# Mutating a nanobody against the archaeal UPF0147 protein DRN49_00640

Target, DRN49_00640: MVEDLSPARGSSLEESSSQSWEEKRDKAVQILEAVANDVGTPRNIRRAAKAAADELFNEKYTPAVRAANAIEMIEEIINDPNMPVFTRTQLWMAISILETIRSMPT

Starting nanobody (numbered sequentially along the chain): QVQLVESGGGLVQAGGSLRLSCAASGNLSAILLTGWYRQTPGSQRELVATILGMYDGDAGNTNYVDSVKGRFTISGDNAKNTVYLQMSSLKPEDTAVYYCNLRQPPERTGEIYKYWGQGTQVTVSS

Predicted starting complex, target first:
Amino acid sequence: MVEDLSPARGSSLEESSSQSWEEKRDKAVQILEAVANDVGTPRNIRRAAKAAADELFNEKYTPAVRAANAIEMIEEIINDPNMPVFTRTQLWMAISILETIRSMPT
Amino acid sequence: QVQLVESGGGLVQAGGSLRLSCAASGNLSAILLTGWYRQTPGSQRELVATILGMYDGDAGNTNYVDSVKGRFTISGDNAKNTVYLQMSSLKPEDTAVYYCNLRQPPERTGEIYKYWGQGTQVTVSS
Repeated sequence: MVEDLSPARGSSLEESSSQSWEEKRDKAVQILEAVANDVGTPRNIRRAAKAAADELFNEKYTPAVRAANAIEMIEEIINDPNMPVFTRTQLWMAISILETIRSMPT
Repeated sequence: QVQLVESGGGLVQAGGSLRLSCAASGNLSAILLTGWYRQTPGSQRELVATILGMYDGDAGNTNYVDSVKGRFTISGDNAKNTVYLQMSSLKPEDTAVYYCNLRQPPERTGEIYKYWGQGTQVTVSS
């Protein structure tokens, strides 16, 4: 018996994208928390990553606004030319995901 | 300083395919993020797809907005400093100006790190 790979039918209501954004949120948070919890990462970068992850749960704003704010927090420190290559790669990956959330209809 | 030149846009019937190219030149970093964005009149530019890293389309570091998943593929060619967007199963709602974007680390504070191309028009008729 093969597993059922039919996607859970997304609601045809306009809110079906909110379920998809939450999966994207969690993926971005996983990356940002990996940066924030890596003791080998400079403290200012760890704090920015943690702040960006926390912003994605800020219910004061819509998901798109949360993503925009989180990107801005990351971009404040991503311009440091001395940032380690691995850390920069992780932060670019997080920005890539957050851009998909920022592009959602509000 | 980086320059981006898009090409490959045009008119295509619904269900058709197009391949967009974004040729990058200038001082390219080994670590960069490129992407395709699109814009219709009266709207903000929206993300379509990104590719992380070395222009290697097989790197597995791609992201897509939901509306294009399964239909569009972003890829790169490191030898040509070029990123592609293969668009298949095109729909009238894919009609837009498509822009290439590149982000890379600045060498010094104050240098720009985001670059845009001039855009290429894609029109999908029904």

All structures and effects on binding described here were a prediction model's estimates, and none was measured.

## Ile31→Leu, Thr50→Ser, Arg103→Phe and Pro106→Tyr

The first candidate combined Ile31→Leu, Thr50→Ser, Arg103→Phe and Pro106→Tyr, and predicted affinity fell sharply. In the starting nanobody, Ile31 lay against target Val85, Thr50 hydrogen-bonded to target Ser96, and Pro106 rested on target Asn79. Arg103 touched target Trp92 and formed a salt bridge with target Glu99.

Phenylalanine cannot form that bridge, but the candidate could not be placed reliably, and no single mutation could be blamed. The starting nanobody remained the template, the best design so far on which each candidate was built.

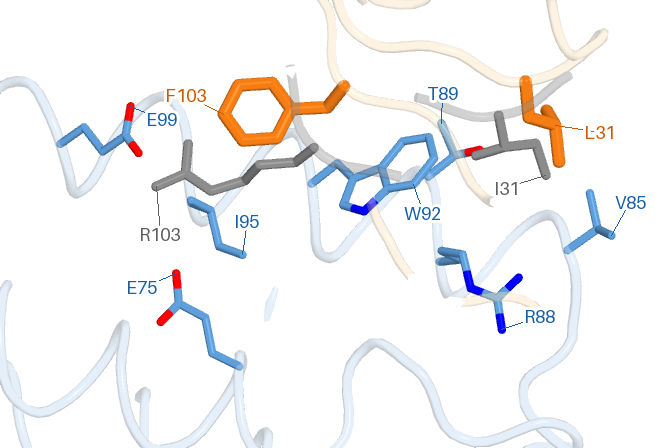
Arg103→Phe and Ile31→Leu, with old side chains in gray, new ones in orange, and target residues including Val85, Trp92 and Glu99 in blue. Throughout, dashed lines are the polar contacts of just the one model drawn; the text counts only contacts that most of the models share.

## Arg103→Lys and Pro105→Val

Pairing Arg103→Lys with Pro105→Val in CDR3 gave a large predicted loss. Lysine preserved the positive charge that had paired with target Glu99, while valine replaced a proline that had leaned on target Arg88. The model found no dependable binding arrangement, so whether either contact survived was unclear.

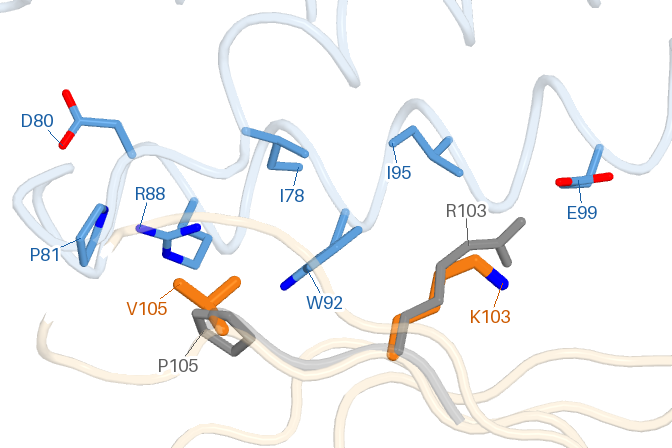
Arg103→Lys and Pro105→Val, overlaid on the template's pose near target Arg88, Trp92 and Glu99.

## Pro105→Val

With Pro105→Val alone, predicted affinity again decreased steeply. This mutation was therefore enough to damage the starting design. Proline restricts the backbone, and it may have held this version of CDR3 in a shape that met target Arg88, although valine's position was too uncertain to confirm that.

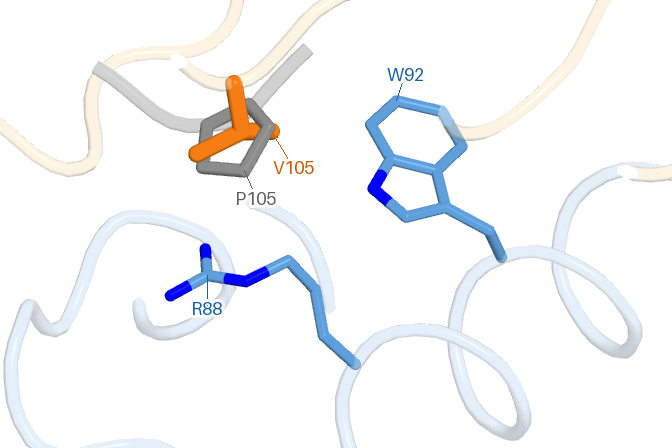
Pro105→Val beside target Arg88 and Trp92.

## Glu111→Thr

Glu111→Thr in CDR3 lowered predicted affinity. The glutamate had made no consistent contact with the target, and the mutant's placement was uncertain, so the contacts did not explain the loss.

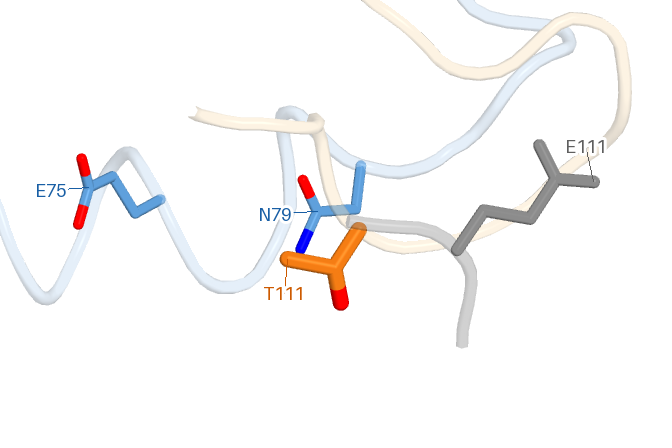
Glu111→Thr, superimposed on the template's pose with target Glu75 and Asn79.

## Lys114→His

A predicted loss followed Lys114→His. This CDR3 lysine had formed a salt bridge with target Glu75. Histidine is shorter and mostly uncharged at neutral pH, so it probably made a poorer partner for the carboxylate, though no trustworthy complex was available to show it.

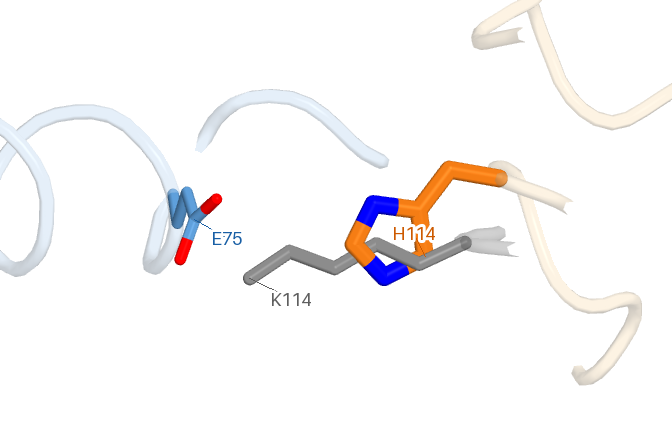
Lys114→His next to target Glu75.

## Pro106→Lys

Pro106→Lys reduced predicted affinity greatly. The proline had sat against Asn79 in a target loop, and the mutant settled into no clear binding mode. Exchanging a compact ring for a long, flexible chain may have loosened CDR3. That would also fit the earlier candidate with tyrosine here, although it carried other mutations.

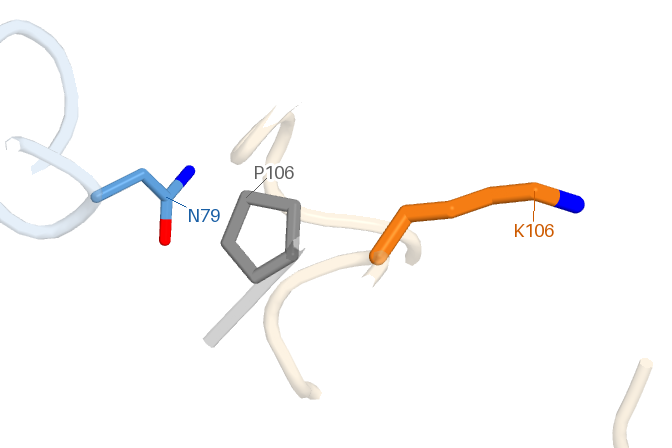
Pro106→Lys with target Asn79.

## Leu33→Ile

The CDR1 mutation Leu33→Ile produced a large predicted loss. Leucine had nestled against Trp92 and Ser96 on a target helix. Isoleucine is similarly hydrophobic but branches closer to the backbone, which suggested that shape mattered here. The mutant's own contacts could not be assigned with confidence.

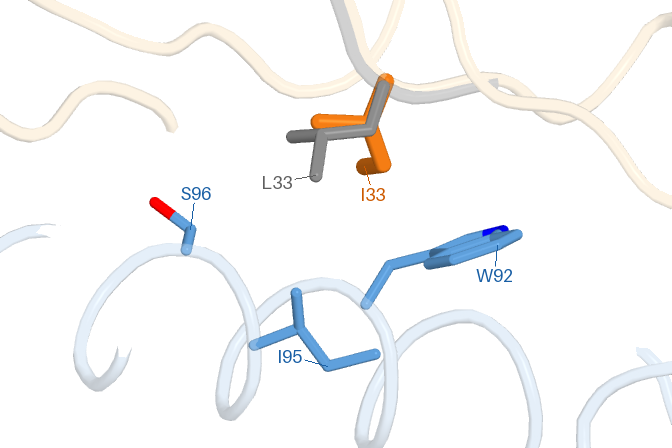
Leu33→Ile, laid over the template's pose near target Trp92, Ile95 and Ser96.

## Ile31→Gln, Arg103→Lys, Pro105→Val and Tyr113→Glu

The next candidate combined Ile31→Gln, Arg103→Lys, Pro105→Val and Tyr113→Glu, and predicted affinity increased. Where Ile31 had simply touched target Val85, Gln31 hydrogen-bonded to that residue's backbone and to target Thr89, while lying against target Arg88. Lys103 kept arginine's contacts with target Trp92 and Glu99.

Elsewhere, CDR3 changed partners. Val105 met target Asn79 instead of Arg88, and Glu113 gave up tyrosine's contacts with target Asn79 and Trp92. The binder's Gly110 gained a backbone hydrogen bond to target Asn79, and its Ile112 settled against target Glu75 and Ile78.

This rearrangement may explain why Val105, so costly before, was now tolerated. No mutation could be credited individually, and all four were carried into the new template.

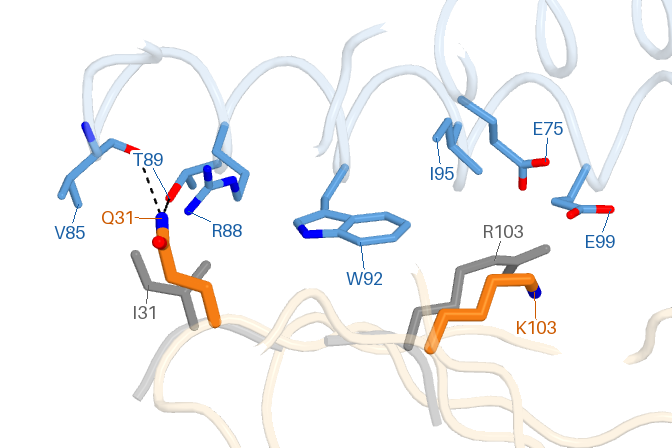
Arg103→Lys and Ile31→Gln among target residues including Val85, Thr89, Trp92 and Glu99.

## Leu33→Ile on the Gln31 template

Repeated on this template, Leu33→Ile decreased predicted affinity. Isoleucine still reached target Trp92 but no longer Ser96. The binder also lost Gln31's hydrogen bond to target Thr89, Leu47's contact with target Glu99, and Lys114's salt bridge with target Glu75.

New contacts from binder Thr50 and Asn63 to target Ser96 apparently did not compensate. Leucine had now been preferred in both backgrounds, and it stayed.

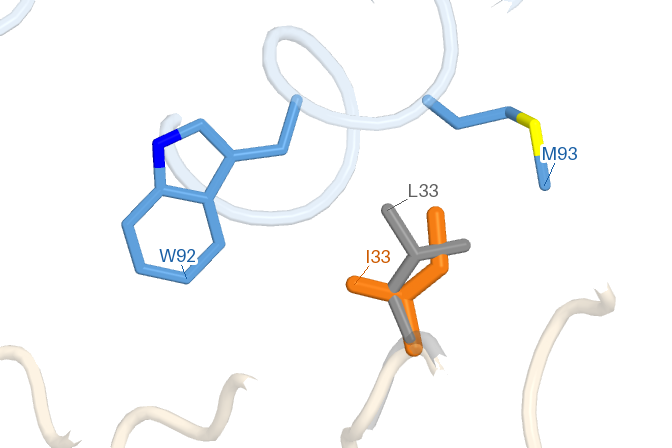
Leu33→Ile near target Trp92 and Met93, with the template overlaid on the candidate's pose.

## Val105→Trp

Predicted affinity dropped far below the template's with Val105→Trp. Valine had fitted against target Asn79, whereas the tryptophan candidate could not be positioned convincingly. The bulky indole may have been too large for the space between CDR3 and the target, where the smaller proline and valine had each suited one version of the loop.

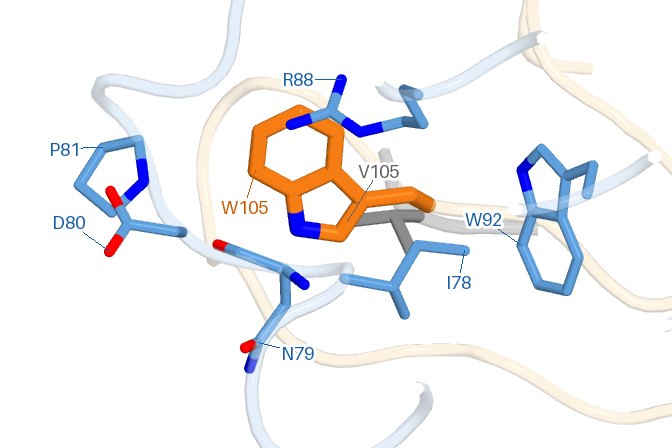
Val105→Trp, superimposed on the template's pose amid target Ile78, Asn79, Arg88 and Trp92.

## Leu33→Ser, Thr50→Gln, Leu52→Ile and Ile112→Asn

Together, Leu33→Ser, Thr50→Gln, Leu52→Ile and Ile112→Asn caused a large predicted loss. In the template, Leu33 and Leu52 both touched target Trp92, Thr50 hydrogen-bonded to target Ser96, and Ile112 lay against target Glu75 and Ile78.

Making positions 33 and 112 polar plausibly removed useful hydrophobic packing. With simultaneous changes and no reliable structure, however, the cause remained open.

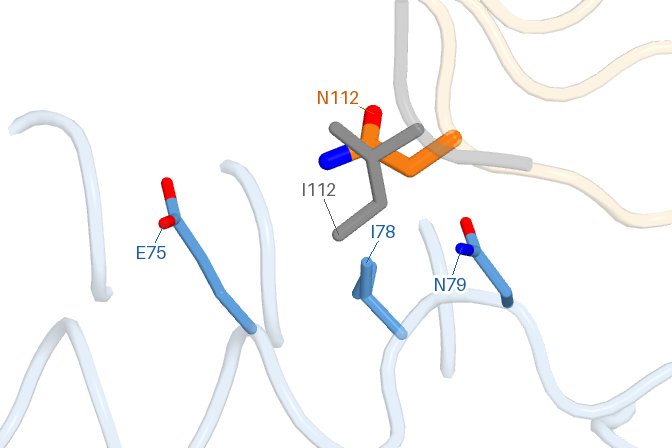
Ile112→Asn with target Glu75, Ile78 and Asn79.

## Gln31→Phe

Gln31→Phe brought a decrease in predicted affinity. Phenylalanine made contact with target Val85 and Arg88, but its ring could not reproduce glutamine's hydrogen bonds to the Val85 backbone and Thr89. Binder Thr50 also lost its bond to target Ser96, while Val105 gained contact with target Trp92. The added packing seemed a poor trade for the polar interactions.

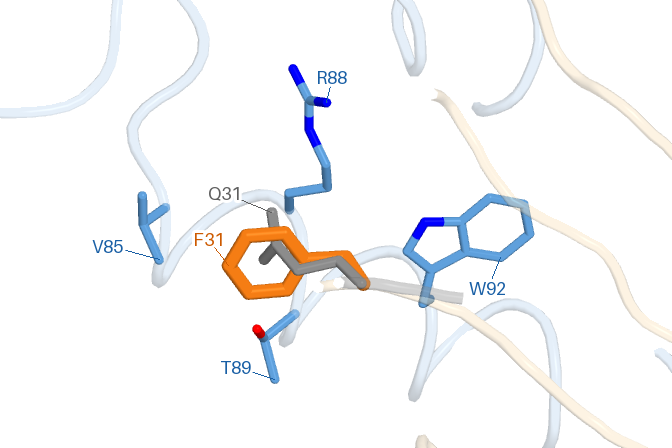
Gln31→Phe beside target Val85, Arg88, Thr89 and Trp92.

## Gln31→Met

At the same position, Gln31→Met also gave a predicted loss. Methionine rested on target Thr89 without glutamine's hydrogen bonds, and binder Val105 again picked up target Trp92. Because methionine resembles glutamine in size and flexibility, the comparison pointed to the amide as the useful feature. The template kept Gln31.

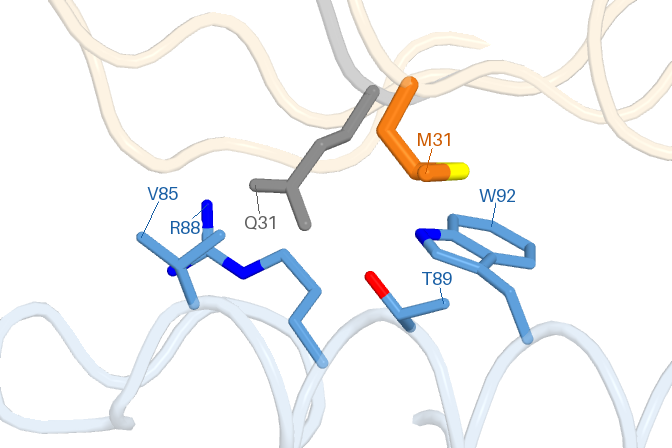
Gln31→Met with target Val85, Arg88, Thr89 and Trp92.

## Glu111→Thr and Ile112→Leu

Combining Glu111→Thr with Ile112→Leu yielded a predicted gain. Leu112 retained the contacts with target Glu75 and Ile78 and also reached Trp92, while binder Val105 added contact with target Ile78. Residue 111 only grazed target Asn79, before and after.

Leucine's branching may have better suited the hydrophobic surface offered by target Ile78 and Trp92. Still, it was never tested alone, and Glu111→Thr had been unfavorable by itself only on a different template. Both mutations were carried forward.

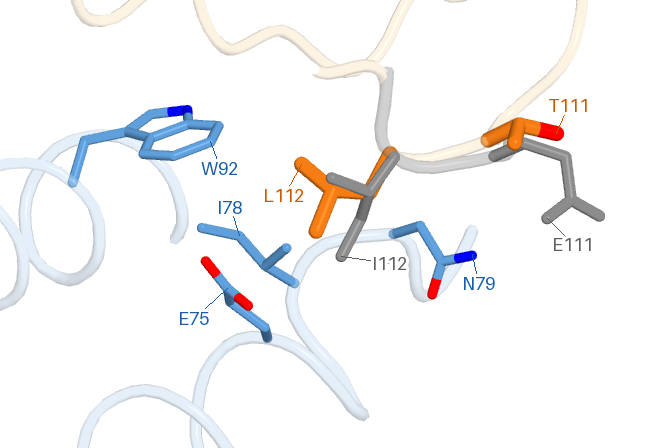
Ile112→Leu and Glu111→Thr near target Glu75, Ile78, Asn79 and Trp92.

## Gly53→Arg

Predicted affinity rose with Gly53→Arg in CDR2. Neither glycine nor arginine engaged the target consistently, so direct contacts did not explain the gain. Binder Gln31 picked up contact with target Trp92, and Leu52 with target Met93, while Lys103 came near the like-charged target Arg102.

Replacing a flexible glycine might have steadied CDR2 and positioned its neighbors. Arg53 joined the template.

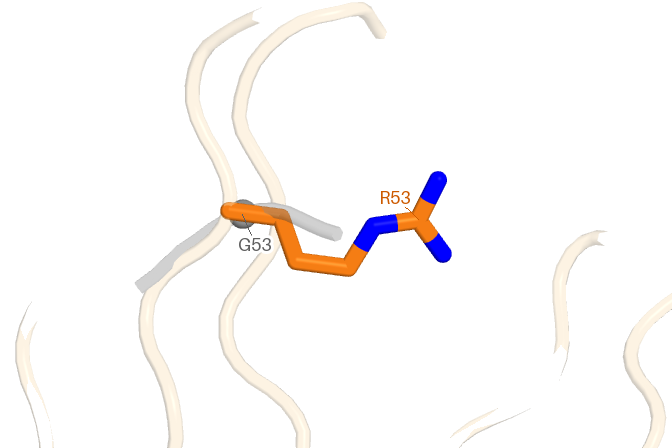
Gly53→Arg, with no target residue near enough to be drawn.

## Gly110→Ser

Gly110→Ser in CDR3 increased predicted affinity. Serine preserved the backbone hydrogen bond to target Asn79 and added no contact of its own, but binder Lys103 no longer sat close to target Arg102. A less flexible loop or reduced charge repulsion could have contributed. Ser110 was kept.

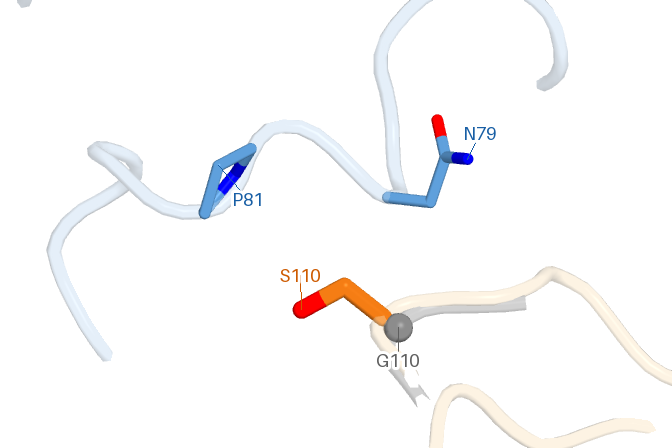
Gly110→Ser beside target Asn79 and Pro81.

## The resulting nanobody

The Ser110 candidate was the best overall, with a confidently modelled interface and a large predicted gain over the start. It carried Ile31→Gln, Gly53→Arg, Arg103→Lys, Pro105→Val, Gly110→Ser, Glu111→Thr, Ile112→Leu and Tyr113→Glu.

Final sequence: QVQLVESGGGLVQAGGSLRLSCAASGNLSAQLLTGWYRQTPGSQRELVATILRMYDGDAGNTNYVDSVKGRFTISGDNAKNTVYLQMSSLKPEDTAVYYCNLKQVPERTSTLEKYWGQGTQVTVSS

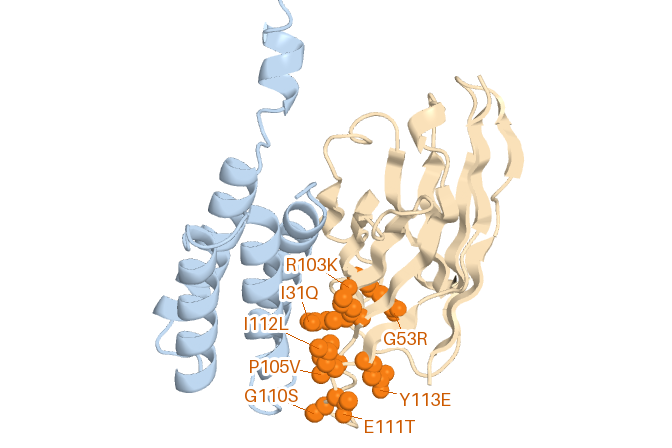
The whole final complex, with the target in pale blue, the binder in pale orange, and side chains that differ from the start as orange spheres.

## What this target wants from a binder

The predictions favored a binder that surrounded target Trp92, using leucines at 33, 52 and 112 along with Gln31 and Lys103. Position 31 did better with a hydrogen-bonding amide facing target Thr89 than with phenylalanine or methionine. Positive side chains at 103 and 114 matched target Glu99 and Glu75.

At the target's Ile78 and Asn79 loop, the favored design offered a compact Val105 and a backbone hydrogen bond from Ser110. Residues that were never varied completed the modelled interface: Met54 met target Thr89, framework Leu47 and Val65 lay against target Thr100, Asn63 hydrogen-bonded to target Ser96, and Asp66 paired with target Lys24.

The predictions argued against isoleucine at binder position 33, tryptophan at 105, lysine at 106 and histidine at 114, and less directly against polar residues at 33 and 112. They also favored judging CDR3 as a whole, since valine at 105 was harmful alone yet belonged to the design with the highest predicted affinity.